# Reading a minibinder's interface with a DUF427 protein

The target is a DUF427 domain-containing protein from Ferroplasma sp.: MVHKIDYEKNGHHITVSPLKGRIKITLDGNTLAESTHALELKEDGYEKVYYIPLKDVKAEVIRSGTRTVCHYKGKASYYSMKLNDRIVKDAIWQYSDPSPEFTVLKDYVSFYTKNIDHVEISEE

The starting design is a 65-residue minibinder: QPPLVFRLEVDEDEEEEAEAILDFLREFADTEEALELYKKGVMTFTFRGKPFPVRVDLYGIYPGQ

In silico complex, binder last:
Amino acid sequence: MVHKIDYEKNGHHITVSPLKGRIKITLDGNTLAESTHALELKEDGYEKVYYIPLKDVKAEVIRSGTRTVCHYKGKASYYSMKLNDRIVKDAIWQYSDPSPEFTVLKDYVSFYTKNIDHVEISEE
Amino acid sequence: QPPLVFRLEVDEDEEEEAEAILDFLREFADTEEALELYKKGVMTFTFRGKPFPVRVDLYGIYPGQ
């Protein structure tokens, strides 16, 4: 609610705002995360992305050696999910060392849903 | 500016190397040279004699497979 970002540089526009209601992420009948304190990130030219407080993640995770950096949002760390007897590699990312403009994201994670067959996101 | 993401994989004892490479790549990401390397898809950085392959991906990070 309190921390809304409206970032623009050279025509590249990113907004981050509180998501009203509840988001629930499930895969194969398992609840991976559920929160009423999620953030919605919108970026020109891209599908919106949901950020969920790390403390609201219910999935069993394993820290990955994967690291990334993005010019706008900073450095990210990754987690893989243990789901039953399989591992979904790098399914979760966190800007653990965000750029100053995106410090609000530091304690949030997001799920990479494009390559996971059975993730469901529901808003209230 | 194209939203490029640089990705590397490190072992748990390679955090110092990861931080140094990521710091360089962040400043490099906003250059025309980075766009040309995106077309290639992979580059390798050497840090203290050890190679670290770096991939260039589009925004919206996805797992390798």

The site centers on the target strand T66–V69 and its flanking loops. The binder's first strand pairs with this stretch, its first helix lies against target R67, V69 and K75, and a later loop reaches target E43, Y46 and Y112.

All structures and outcomes here are computed predictions about the interface, not measurements. Each variant is compared with the working design, the best so far, and changes always name binder residues.

## Variant 1

Does F6V + E19Y + L22V make this a better binder?

No, it is predicted to be far worse, with no dependable placement on the target. Binder F6 normally pairs through its backbone with target V69, E19 forms salt bridges with target R67 and K75, and L22 rests against that same patch. Removing the charge while shrinking the leucine plausibly undermines the helix's grip, though no change is tested alone.

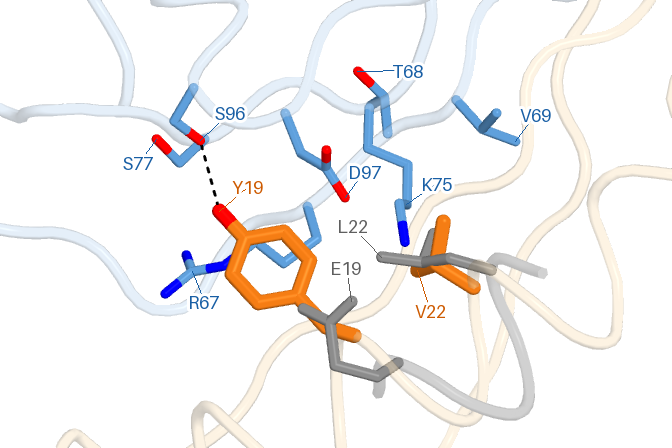
E19Y and L22V near target R67, V69 and K75, with old side chains gray, new ones orange and target residues blue. The close-ups each come from a single predicted structure, whose polar contacts are dashed; a bond that most other predictions lack is treated as absent in the text.

## Variant 2

Does L8H + E19D + Y59H reduce the hold on the target?

Yes, the predicted hold is greatly reduced, and the binder's position becomes uncertain. In the working design, L8 pairs with the backbone of target R67, and Y59 hydrogen-bonds to target E43 and K73. Histidine may unsettle the strand at position 8, and the shorter aspartate may miss the salt bridges of E19, but the effects cannot be separated.

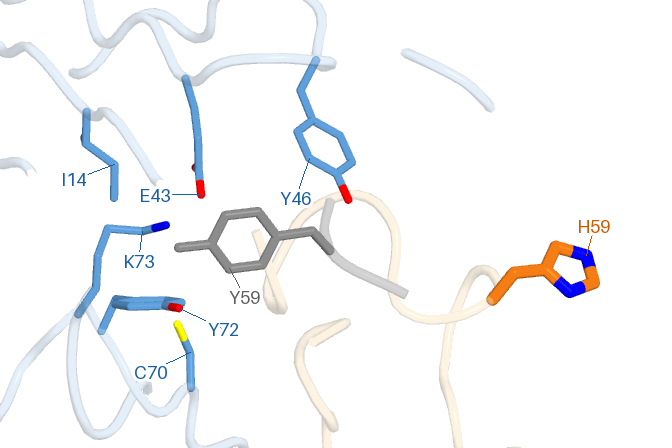
Y59H, laid onto the earlier design's pose, near target E43, Y46 and K73.

## Variant 3

How would E9N + V10Y + Y62E change the interaction?

It would weaken it sharply, by prediction. Binder N9 keeps a hydrogen bond to target T66 but loses the salt bridge to K89. Binder Y10 leans on target G65 and R67 without valine's backbone bond to G65, suggesting that the strand pairing frays. Position 62, previously without a steady partner, only grazes target Y112.

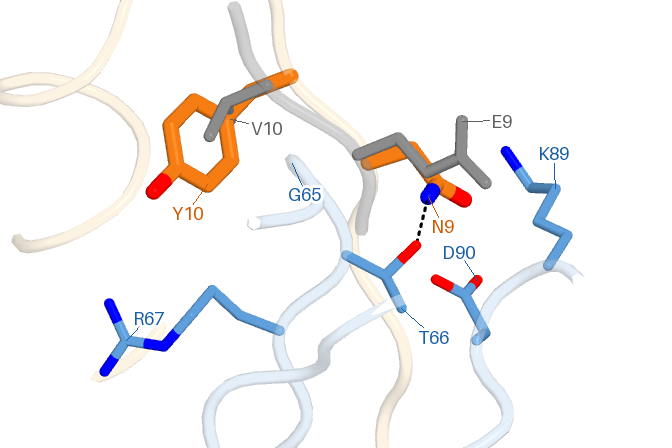
E9N and V10Y beside target G65, T66, R67 and K89.

## Variant 4

Is E15W + L35Y + I61L a gain, a loss or neutral for binding?

It is a predicted gain. Binder E15 has no steady target contact, whereas W15 lies against target R63 and R67, and an indole ring suits arginine's flat, charged group. Position 35 stays clear of the target, and position 61 loses a faint touch on target Y112. Tryptophan is the likeliest contributor, although it is not isolated. All three changes enter the working design.

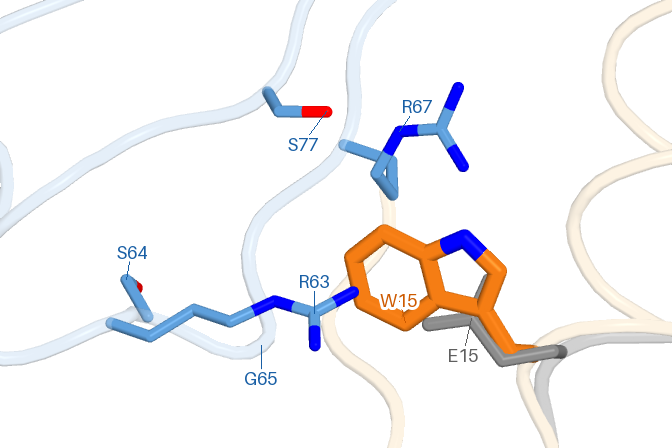
E15W beside target R63 and R67.

## Variant 5

Might F6M + E19P + Y62P be expected to bind more poorly?

Yes, much poorer binding is expected, and no reliable arrangement emerges. In the updated working design, binder Y62 touches target T68 and Y78 and hydrogen-bonds to D90. Proline cannot supply that hydroxyl, and at position 19 it removes the charge and probably distorts the helix. Methionine could in principle keep the backbone bond to target V69.

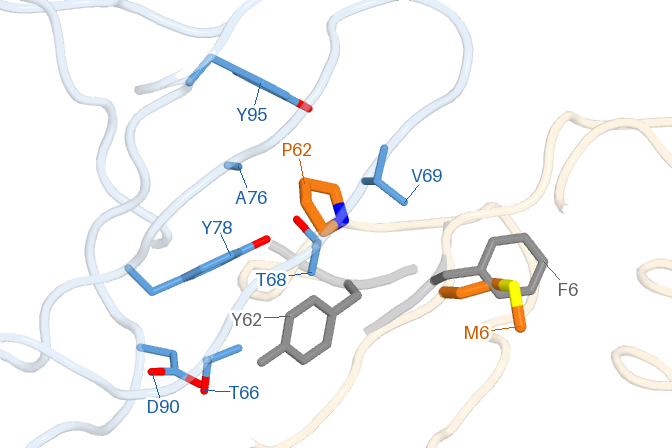
Y62P and F6M, laid onto the earlier design's pose, near target T68, V69, Y78 and D90.

## Variant 6

What does V5W + E19I + Y59A do to binding?

It severely impairs predicted binding. Binder I19 merely brushes target K75, with the salt bridges gone. Binder A59 still touches target Y46 but cannot hydrogen-bond to E43 or K73, while position 5 shifts from target T68 to C70. Some new contacts appear elsewhere, apparently too little to offset the missing polar ones.

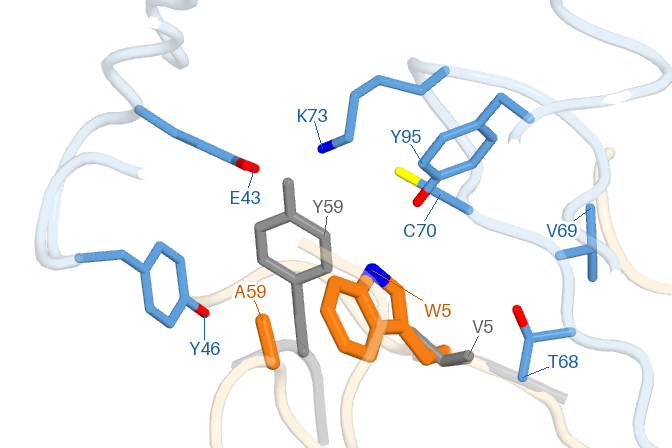
Y59A and V5W near target E43, Y46, T68 and C70.

## Variant 7

Does V10Q + Y62R + G64V make a better binder?

No, the prediction is far worse, with no trustworthy docking. Binder V10 and G64 normally make backbone hydrogen bonds to target G65 and Y95, respectively. Valine may forbid a loop shape that glycine allows, and arginine replaces the Y62 ring that fits against target Y78. Any of these changes could be responsible.

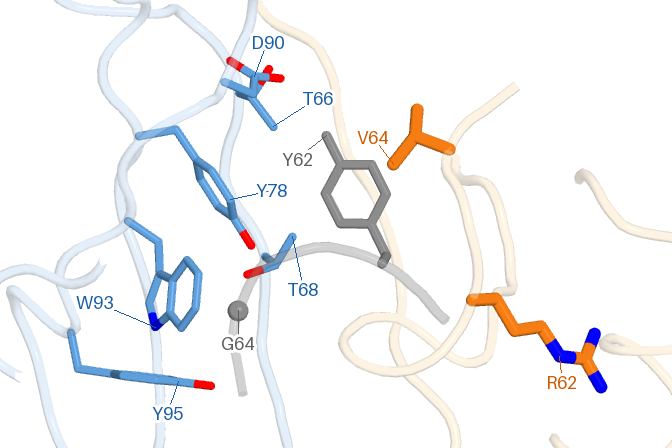
G64V and Y62R, laid onto the earlier design's pose, near target Y78, D90 and Y95.

## Variant 8

Does R26F + D30N + Y59H loosen the binder's hold?

No, the modelled hold becomes firmer. Binder F26 gives up arginine's side-chain hydrogen bonds but spreads over target V69, C70, H71, G74 and S99, keeping a backbone bond to H71. A flat ring seems to suit this mostly uncharged patch. Binder N30 still touches target H71. Binder H59 loses target K73 and C70, keeps the hydrogen bond to E43 and adds a backbone bond to Y46.

Credit cannot be divided, and all three changes are carried forward. Y59H also appears in variant 2, showing how little a combined result says about one change.

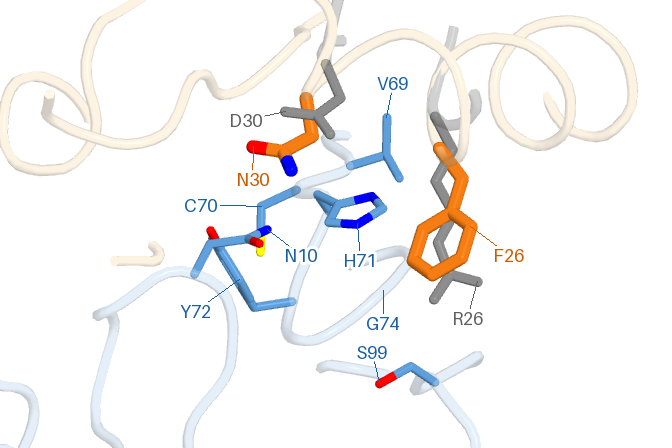
R26F and D30N near target V69, C70, H71, G74 and S99.

## Variant 9

How would L8V + N30E + H59R affect the interaction?

It is predicted to weaken it greatly. Binder V8 keeps the backbone pairing, and E30 touches target Y72 as well as H71. Binder R59 forms a salt bridge with target E43, but sits near the like-charged K73 and loses the backbone bond to Y46. Binder F26 also slips off target S99. These costs may outweigh the new charge pair.

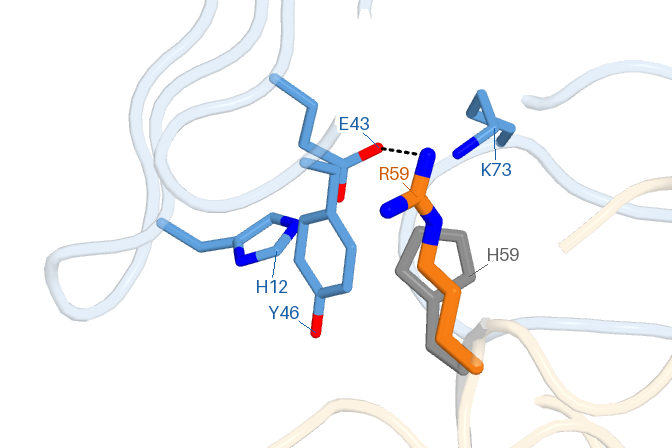
H59R among target E43, Y46 and K73.

## Variant 10

Does E9D count as a gain, a loss or neutral?

It is neutral, with predicted binding about the same, so the working design keeps E9. Glutamate touches target G65 and forms a salt bridge with K89, while the shorter aspartate only skims G65, T66 and K89. That bridge therefore seems to contribute little.

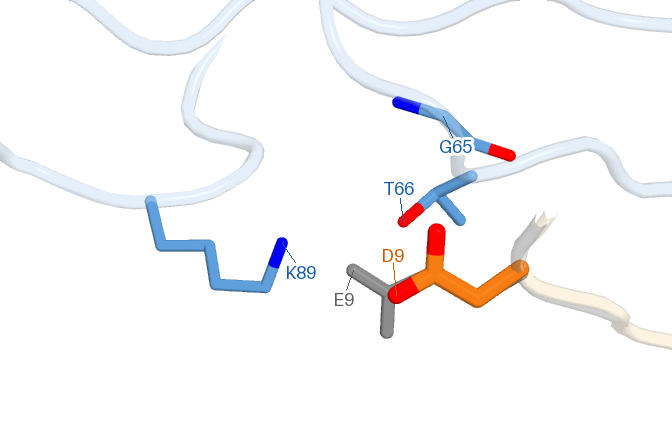
E9D near target G65, T66 and K89.

## Variant 11

Might R7K + E19W + H59R bind the target more poorly?

Yes, far poorer binding is expected. Binder K7 preserves the contacts with target T66 and T68. Binder W19 lies against target R67 and K75 but cannot form salt bridges, and R59 has no steady partner. Binder Y62 also loses target Y78 and D90, so the damage appears to extend beyond the changed positions.

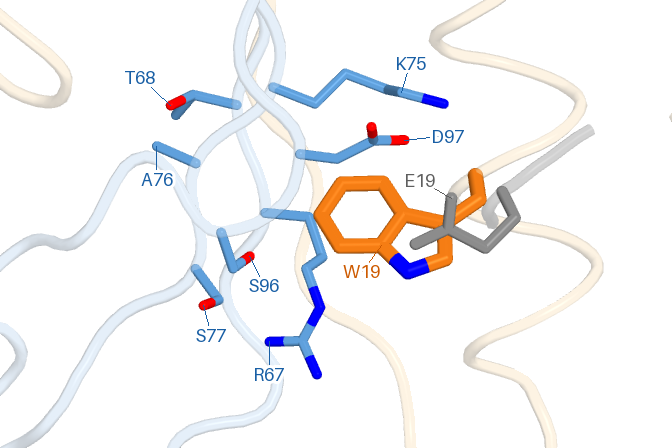
E19W beside target R67, K75 and D97.

## Variant 12

What effect does R7D + L8V + P63S have on binding?

It badly impairs predicted binding, leaving the complex poorly defined. Binder R7 normally lies across target T66 and T68, while P63 nestles against target W93 and Y112 and bonds through its backbone to Y78. Aspartate is short and disfavors strands, and serine lacks proline's rigid ring. Either could matter, as could the smaller valine.

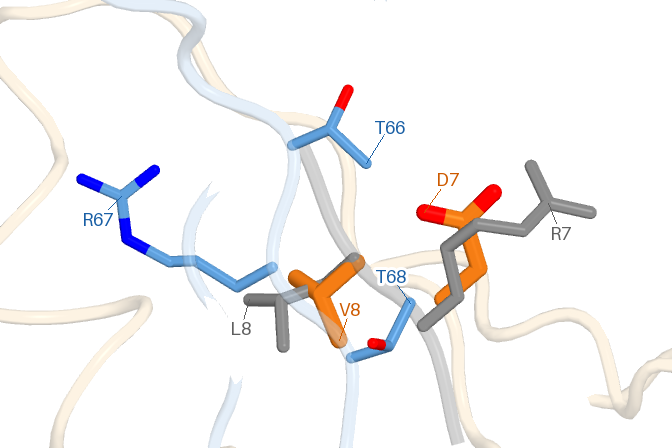
R7D and L8V along target T66, R67 and T68.

## Variant 13

Does L8A + E9D + F26W improve the binder?

No, it is predicted to be far worse and finds no convincing position. E9D is neutral alone, which points toward the other changes. Alanine may leave the strand that pairs with target R67 poorly supported, or tryptophan may be too bulky for the patch beside target H71.

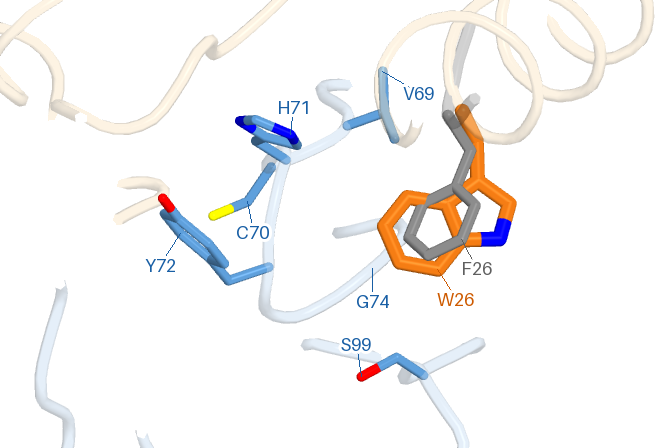
F26W near target V69, C70, H71 and G74.

## Variant 14

Does L8E reduce how well the binder holds on?

Yes, the predicted hold falls drastically, and the binder can no longer be placed with confidence. Binder L8 meets target R67 through its backbone, so its contacts alone do not explain this. Its side chain may help anchor the strand to the binder's core, where a charge would be costly. That would fit the losses in every variant replacing L8.

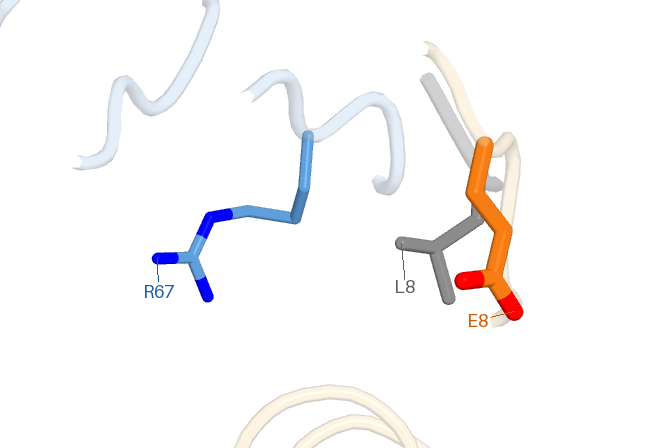
L8E beside target R67.

## Variant 15

How would L61V change the interaction with the target?

It would strengthen it, according to the prediction, and the change joins the working design. Neither leucine nor valine makes steady target contact, so the contacts offer no explanation. Valine might help shape the binder's loop.

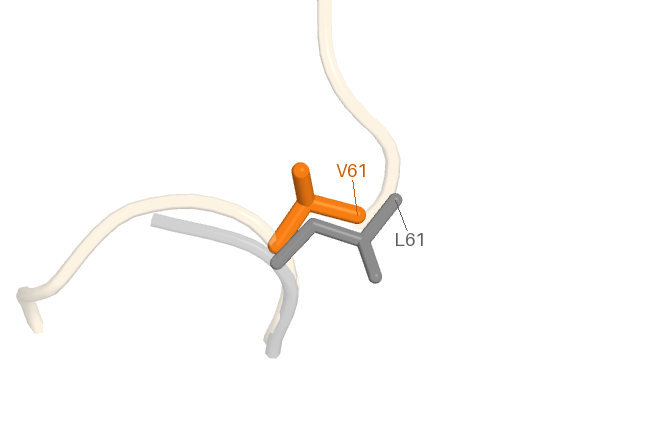
L61V, with no target residue close enough to be drawn.

## Variant 16

Is Y62M a gain, a loss or neutral?

It is a predicted loss, though milder than the others. Binder Y62 now rests against target T66, Y78 and D90 and hydrogen-bonds to D90. Methionine gives these up and only grazes target Y112, while binder P63 loses contact with target W93. Tyrosine's ring and hydroxyl appear to seat this loop.

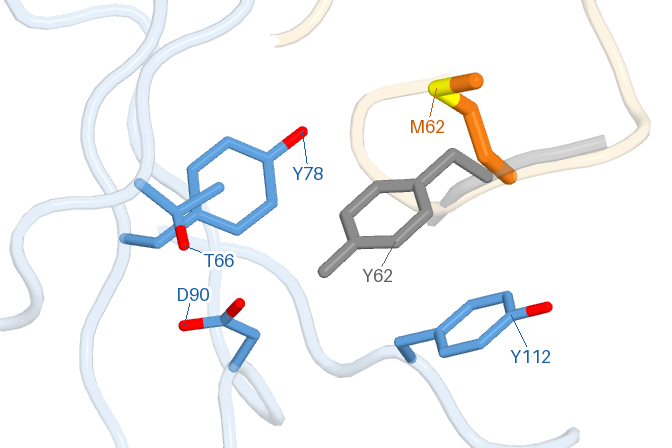
Y62M near target T66, Y78, D90 and Y112.

## What this target wants

The best design comes from variant 15 and carries E15W + R26F + D30N + L35Y + Y59H + I61V. It is predicted to bind far better than the start, with a confidently modelled interface.

Its sequence is: QPPLVFRLEVDEDEWEEAEAILDFLFEFANTEEAYELYKKGVMTFTFRGKPFPVRVDLHGVYPGQ

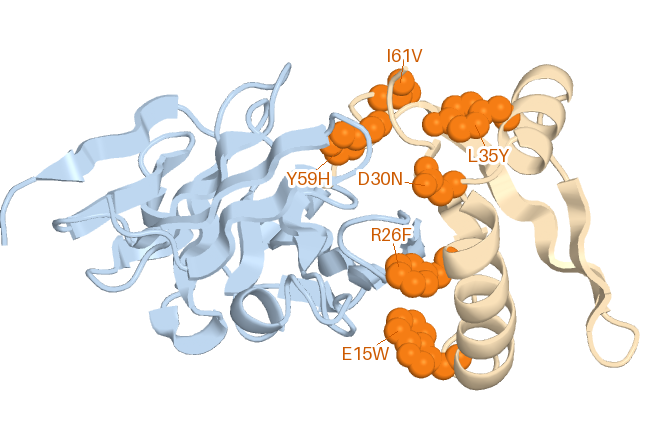
The final complex, with the target pale blue, the binder pale orange and side chains that differ from the start as orange spheres.

The predictions favor a binder strand whose positions 6, 8 and 10 pair with the backbone of target V69, R67 and G65. Leucine is preferred at 8, while 9 accepts either acidic residue.

Along the binder's helix, they favor aromatic rings at 15 and 26, facing target R67 and the V69–H71 patch. Between them, leucine at 22 and the acidic E19 and D23 meet the target's basic surface around K75.

In the binder's late loop, they favor histidine at 59 for target E43 and Y46, valine at 61, tyrosine at 62 for target Y78 and D90, and the original P63 and G64.

Single changes argue against glutamate at 8 and methionine at 62. Replacing E19 or placing arginine at 59 also looks best avoided, although that evidence comes only from combined changes.